The starting design is a 93-residue minibinder that lays a β-sheet against the helical surface of its target, a bacterial DUF433 domain-containing protein. No binding was measured: every structure and outcome here is a computational prediction.

Target: MGEAIANLEHKYVTVGKDREAFIRGTRVKVKNLIIHYKSGMPIEEILEGFPNIAPAQLFDALSYYHDNQQEIEASIRRDDLKEIKKEFKLELQLDGTLKRR

Starting design: GKAEVKVYKKKSGNLYLVVIKGEEAQVFELPKGEPAAKLASLLPIGGTSVSDFTPIQFSLLIKAIEEKLKETNSPKLKNALKEVKKTKRKKFQ

Predicted structure:
């Protein structure tokens, strides 16, 4: 018996905790594959960097991305902002502004 | 102190305008459009100070901020645009 009912549209993708999408049976986040794809990395290089991911799984992740583009882009933006805040040691204030420490 | 203005290109290709003045900081995501996409193609991943920008990079950044201002009438973003233009004028007098 599988872990969940298969998604017929994206059979290699599963959604785990915190609604994060993964390649089924791996710890590879769809978002991480998408970031490399968006950077312009050729498919062959992405597969070399993720040797446990087959081409069908990568293309399914790309299909999932385009079907869920707004949510995945928002998640990428949240990660980007978190990293920027950490790099500049910024803290969110009660009035919604960011302050340097 | 002087305003510190940088454009951050993330691995995703997204661009963020970061303005730090004293203890206060502001971060704005640049809209996805032709000016920002072209600017991203001319920048390395990571932070680039606008004081290092070429005239073309300044023009693209200014256009990108102006596009964001059409959607978000933010006084803080207007001030950030003024800082960018001030930096360009100082560099290319």
């Amino acid at each position: 018996m599988g872990e969940a009912i298969a998604n017929l549209e994206h059979k290699y993708v599963t959604v785990g905790k915190d609604r994060e999408a993964f390649i089924r049976g791996t710890r590879v986040k769809v978002k991480n594959l998408i970031i490399h794809y968006k950077s312009g990395m050729p498919i062959e290089e992405i597969l070399e960097g993720f040797p446990n991911i087959a081409p069908a799984q990568l293309f399914d992740a790309l299909s999932y991305y385009h079907d869920n583009q707004q949510e995945i882009e928002a998640s990428i933006r949240r990660d980007d902002l978190k990293e920027i805040k950490k790099e500049f040691k910024l803290e969110l204030q009660l009035d919604g502004t960011l302050k340097r420490r | 102190g002087k305003a510190e203005v940088k454009v951050y290109k993330k691995k995703s290709g997204n661009l963020y305008l970061v303005v730090i003045k004293g203890e206060e900081a502001q971060v704005f995501e640049l809209p996805k459009g032709e000016p920002a996409a072209k600017l991203a193609s001319l920048l390395p991943i990571g932070g680039t100070s606008v004081s290092d920008f070429t005239p073309i990079q300044f023009s693209l950044l200014i256009k990108a901020i102006e596009e964001k201002l059409k959607e978000t009438n933010s006084p803080k973003l207007k001030n950030a645009l003024k800082e960018v233009k001030k930096t360009k004028r100082k560099k290319f007098q």

On the binder's first strand, Y8 rests against target I84 and hydrogen-bonds to E87, while K10 forms a salt bridge with target E83. Binder S12, N14 and Y16 hydrogen-bond to target D80, and binder I20 meets target F88. Binder E29 and K32 pair with target R77 and E73, respectively. Each mutant is built on the template, the best design so far, and compared with it.

## Mutant 1: N14Q+A25I

Binder N14, on strand 2, hydrogen-bonds to target D80; A25, on strand 3, has no stable contact. Following N14Q+A25I, the binder is predicted to bind less tightly. It cannot be placed reliably on the target, so the cause is unclear, although both side chains need more room.

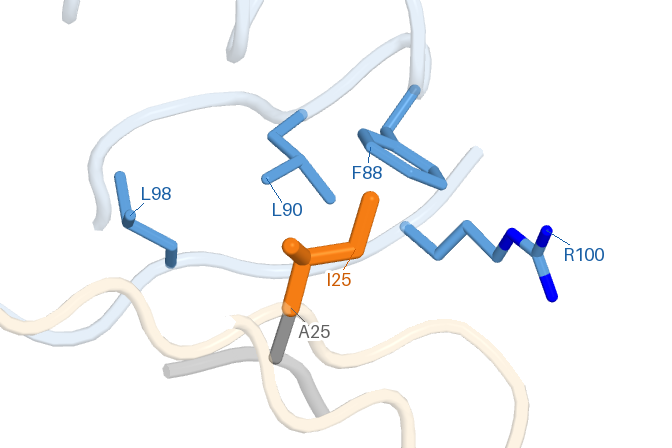
A25I (old side chain gray, new orange) near target F88, L90, L98 and R100 (blue), with the mutant overlaid on the template's pose. In every panel, a dashed line is a polar contact in that particular model; some don't hold up in repeat predictions, and the text doesn't count them.

## Mutant 2: E4K+K6F

Neither E4 nor K6, on strand 1, touches the target consistently. With E4K+K6F, predicted binding weakens. The binder's position becomes uncertain, leaving no contacts to explain the loss.

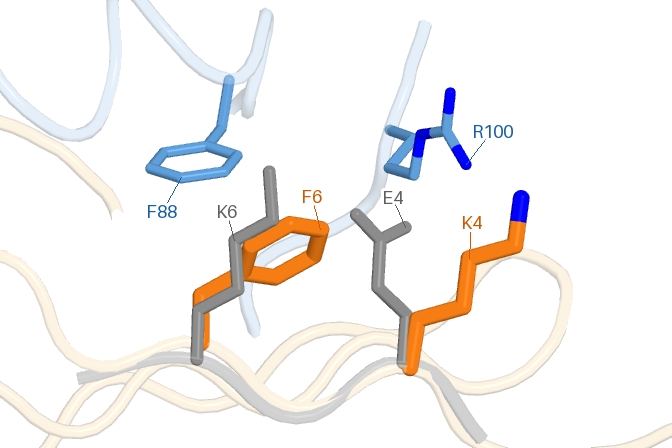
E4K and K6F with target F88 and R100.

## Mutant 3: E23D+K32Q

Both positions lie in loops. E23 grazes target L98, K99 and R100; K32 pairs with target E73 but sits near the positive K38. E23D+K32Q has a neutral influence on modelled binding. D23 gains a backbone hydrogen bond with R100 and Q32 hydrogen-bonds to E73, while binder K11 leaves target I35. Gains and losses may cancel.

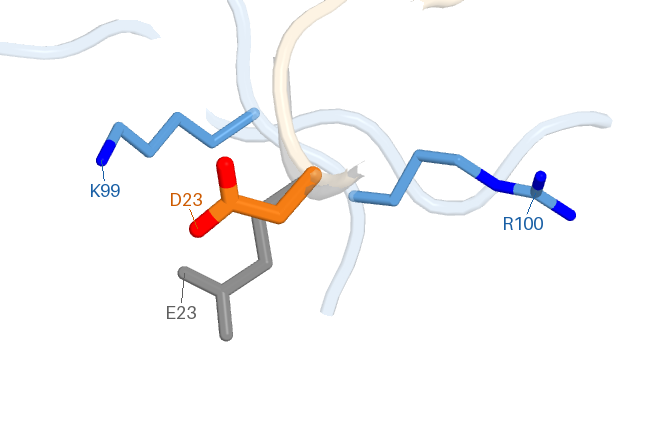
E23D beside target K99 and R100.

## Mutant 4: Y8F+V18F

Y8 contacts target I84 and E87, and V18, on strand 2, brushes I84. In the presence of Y8F+V18F, computed binding appears diminished. No dependable pose emerges. Phenylalanine lacks the hydroxyl that can bond to E87, though added bulk at 18 could also be responsible.

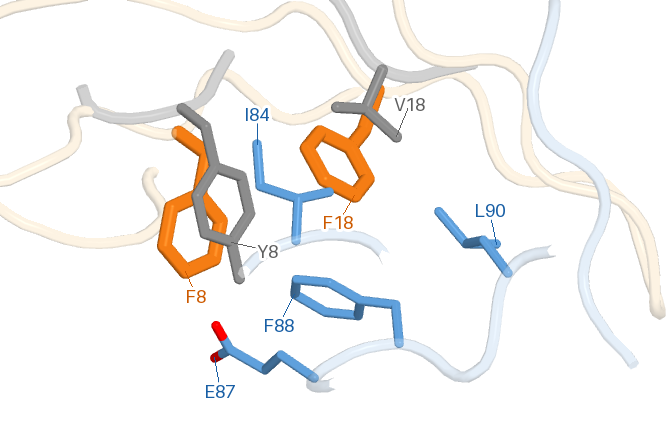
Y8F and V18F with target I84, E87, F88 and L90.

## Mutant 5: E4M+V27A

E4 has no regular partner, and V27, on strand 3, lightly touches target L81 and I84. What E4M+V27A produces is weaker predicted binding. The complex is too uncertain to interpret, but alanine offers less surface to those hydrophobic residues.

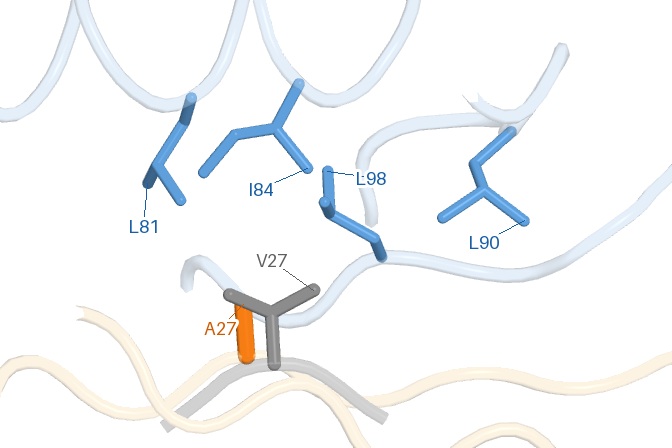
V27A with target L81, I84, L90 and L98.

## Mutant 6: E23A+E24V+V27N

E23 skims target L98 to R100, E24 makes no lasting contact, and V27 borders target L81 and I84. The binder bearing E23A+E24V+V27N underperforms the template in the prediction. Its placement is unresolved; a polar amide at 27 may suit these greasy neighbours poorly.

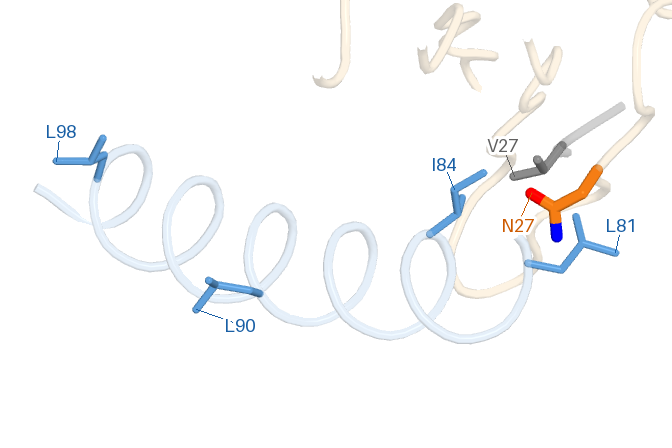
V27N with target L81, I84, L90 and L98.

## Mutant 7: K6Y+Y8H

K6 lacks a partner, while Y8 lies against target I84 and bonds to E87. Following K6Y+Y8H, the binder is expected to bind far more tightly. Y6 now meets target F88, and the smaller H8 keeps both the I84 contact and the E87 bond. The new aromatic pairing plausibly helps, though neither mutation is tested alone. Binder K11 loses target I35, and S12 its bond to D80. This mutant becomes the template.

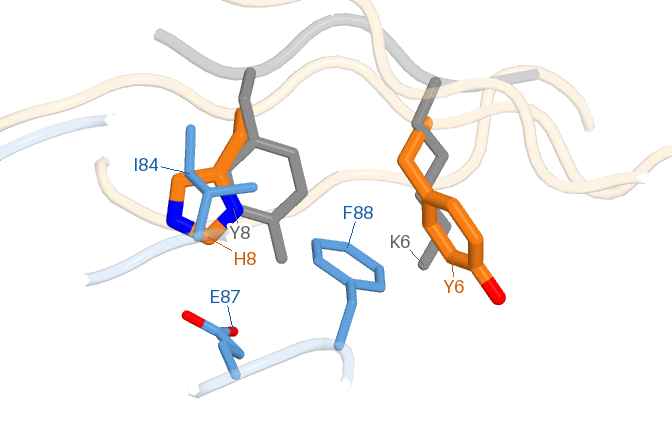
K6Y and Y8H with target I84, E87 and F88.

## Mutant 8: N14L+K32L

N14 bonds to target D80, and K32 sits near the similarly charged target K38 and R77. With N14L+K32L, modelled binding weakens. L14 only grazes D80 and L32 makes no stable contact. Losing the hydrogen bond probably outweighs both the relief of repulsion and a new contact between binder V27 and target I84.

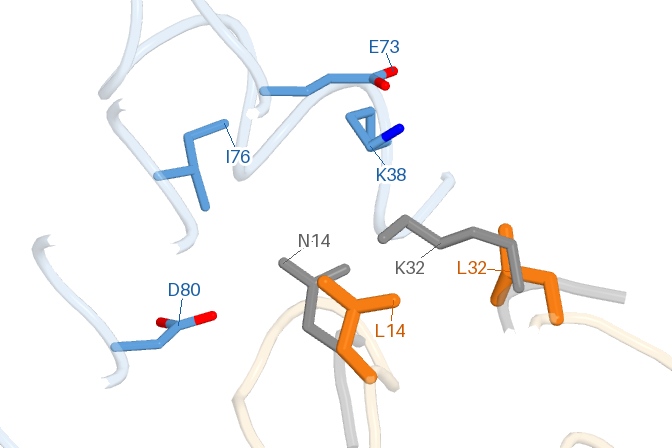
N14L and K32L with target K38, E73, I76 and D80.

## Mutant 9: E4D+E29I

In this template, E4 forms a salt bridge with target R100, and E29, on strand 3, forms one with R77. E4D+E29I has a neutral influence on predicted binding. D4 preserves its bridge, while I29 rests against R77 without one, suggesting that charge at 29 is dispensable.

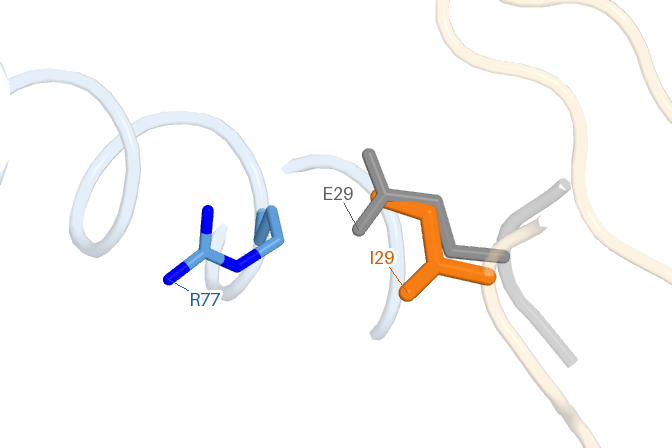
E29I beside target R77.

## Mutant 10: E29Q+K32R

E29 pairs with target R77, and K32 lies near target K38 and R77. In the presence of E29Q+K32R, computed binding appears enhanced. Q29 scarcely reaches R77, but R32 hydrogen-bonds to the backbone of K38, and binder S12 gains contact with that lysine. These additions may compensate for the positive charges remaining close. Both mutations are carried forward.

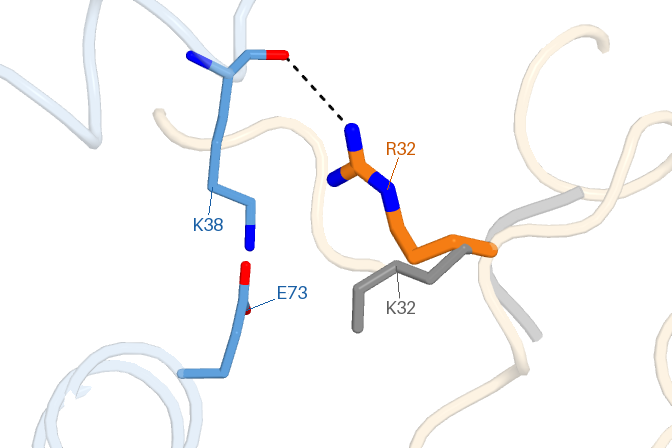
K32R with target K38 and E73.

## Mutant 11: K11T+S12W+N14D

Loop residues K11 and S12 touch target I35, S12 also meets K38, and N14 bonds to both K38 and D80. What K11T+S12W+N14D produces is much weaker predicted binding. T11 disengages, while W12 spreads across target I35, S39, I76 and D80. D14 pairs with K38 but brings negative charge near E73 and D80, a likely penalty despite the tryptophan's broad contact.

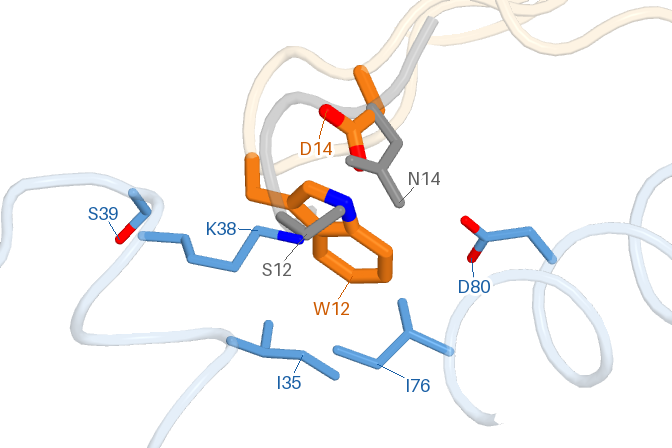
S12W and N14D with target I35, K38, S39, I76 and D80.

## Mutant 12: E4R+G22A

E4 pairs with target R100; G22, in a loop, has no persistent contact. The binder bearing E4R+G22A is predicted to fall far short of the template. R4 turns attraction to R100 into likely repulsion, and binder N14 loses its bond to target K38. A22 gains no partner and might also strain the loop.

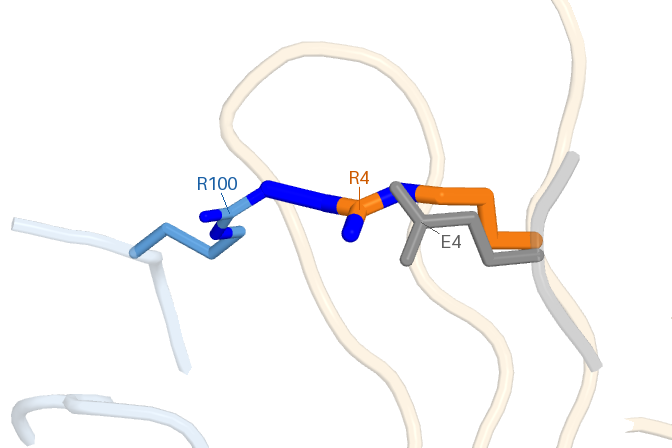
E4R beside target R100.

## Mutant 13: K10A+E24I+R32E

K10 contacts target D80 and pairs with E83, E24 brushes target L98 and K99, and R32 bonds to the backbone of target K38. Following K10A+E24I+R32E, the binder is expected to bind more tightly. A10 keeps the D80 contact, I24 lies along K99, and E32 forms a salt bridge with K38, albeit near the acidic E73. Binder H8 and the backbone of K11 now bond to E83, perhaps replacing the lost bridge. No single mutation can take the credit, and all three enter the template.

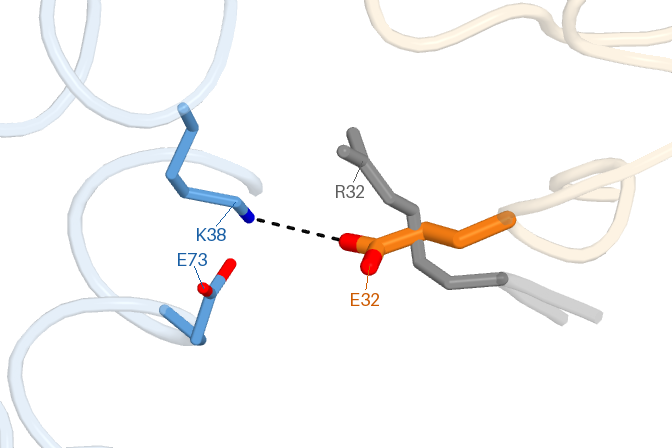
R32E with target K38 and E73.

## Mutant 14: Y6R+N14E+E23F

Y6 meets target F88, N14 bonds to D80, and E23 shares a backbone hydrogen bond with R100. With Y6R+N14E+E23F, modelled binding weakens sharply. R6 and F23 retain those contacts, but E14 abandons D80 for target K38. As in mutant 11, an acid at 14 is suspect, although losing the ring at 6 may contribute.

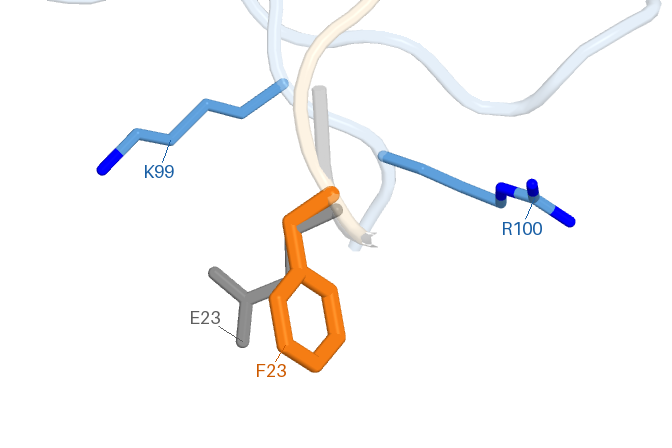
E23F beside target K99 and R100.

## Mutant 15: N14H+E23R

N14 bonds to target D80, and E23 to the backbone of R100. N14H+E23R has a neutral influence on computed binding. H14 keeps the D80 bond and reaches target I76, while R23 bonds further to the R100 backbone. Histidine apparently can fill asparagine's role, and the main-chain bond at 23 survives charge reversal.

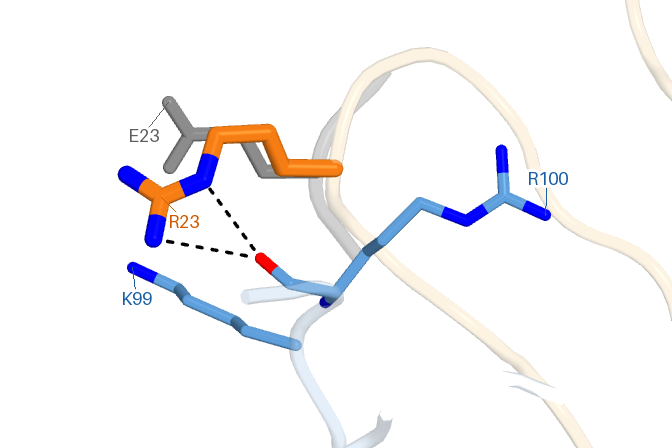
E23R beside target K99 and R100.

## Mutant 16: Y6F+Y16I

Y6 touches target F88; Y16, on strand 2, covers target D80 and I84 and hydrogen-bonds to D80. In the presence of Y6F+Y16I, predicted binding appears diminished. Both replacements keep their packing partners, but I16 cannot supply the D80 bond, which is the likeliest cost.

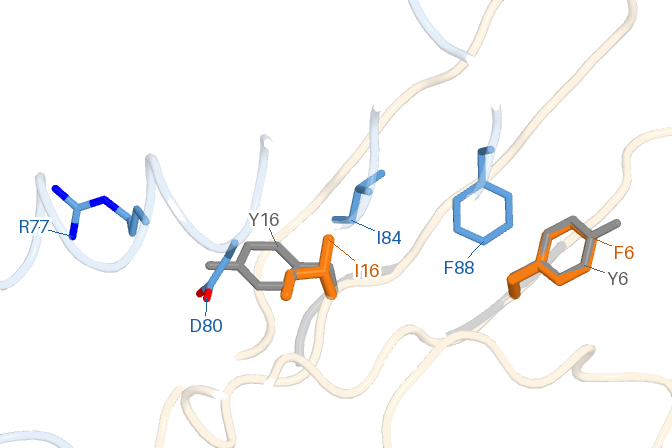
Y6F and Y16I with target R77, D80, I84 and F88.

## Mutant 17: V18L+E32G

V18 rests against target F88, and E32 pairs with target K38 near E73. What V18L+E32G produces is essentially unaltered modelled binding. L18 also reaches target I84 as binder V27 loses it. G32 gives up attraction and repulsion together, so both exchanges may balance.

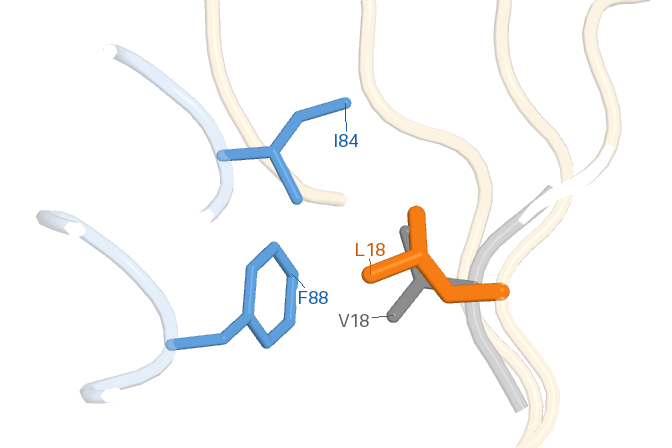
V18L with target I84 and F88.

## Mutant 18: E4S+H8F+A25P

E4 pairs with target R100, and H8 bonds to E83 and E87. A25 nestles against target L90 and L98, sharing a backbone hydrogen bond with L98. The binder bearing E4S+H8F+A25P underperforms the template in the prediction. S4 disengages, F8 touches target E83, I84, E87 and F88 without hydrogen bonds, and P25, lacking an amide hydrogen, loses L98. Any of these polar losses could be responsible.

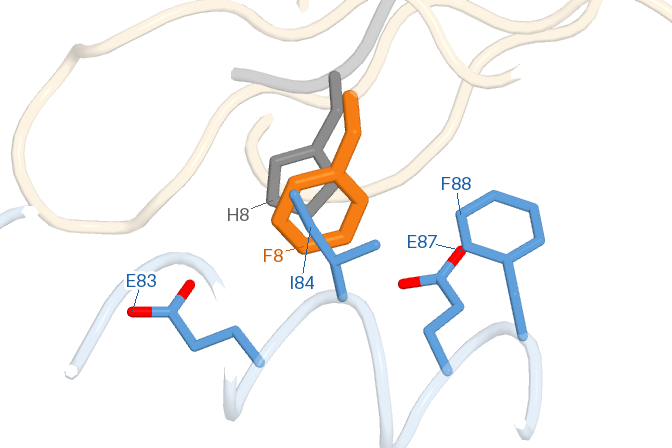
H8F with target E83, I84, E87 and F88.

## The final design

The best design is mutant 13, which differs from the start by K6Y+Y8H+K10A+E24I+E29Q+K32E. Its interface is modelled with confidence, and its predicted binding is far stronger than the starting design's.

Final design: GKAEVYVHKAKSGNLYLVVIKGEIAQVFQLPEGEPAAKLASLLPIGGTSVSDFTPIQFSLLIKAIEEKLKETNSPKLKNALKEVKKTKRKKFQ

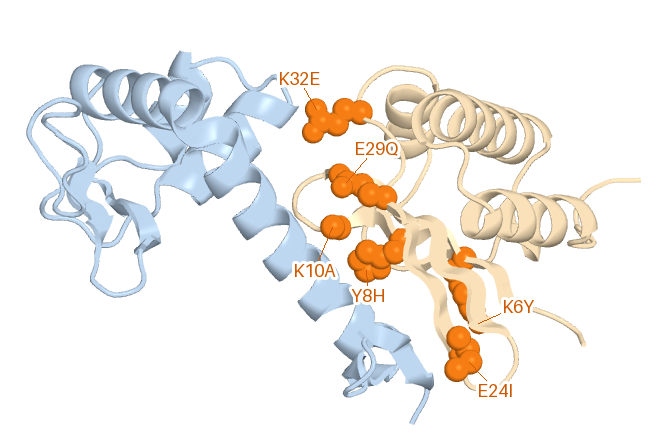
The final complex, with the target pale blue, the binder pale orange, and side chains that differ from the start as orange spheres.

The predictions favor a binder that covers the target's hydrophobic residues while hydrogen-bonding to the acids beside them. Target I84, F88, L90 and L98 are covered by tyrosine at binder position 6, valine or leucine at 18, isoleucine at 20, alanine at 25 and valine at 27. Target D80 is best served by neutral hydrogen-bond donors: serine at 12, asparagine or histidine at 14, and tyrosine at 16. Histidine at 8 engages target E83 and E87, and an acid at 4 complements target R100. The backbone at 23 and 25 bonds to the target's strand at R100 and L98, while side chains at 23, 29 and 32 can vary considerably.

Although the evidence comes from combined mutations, the predictions argue against acids at 14, purely hydrophobic side chains at 8, 14 or 16, positive charge at 4, proline at 25, and a smaller or polar residue at 27.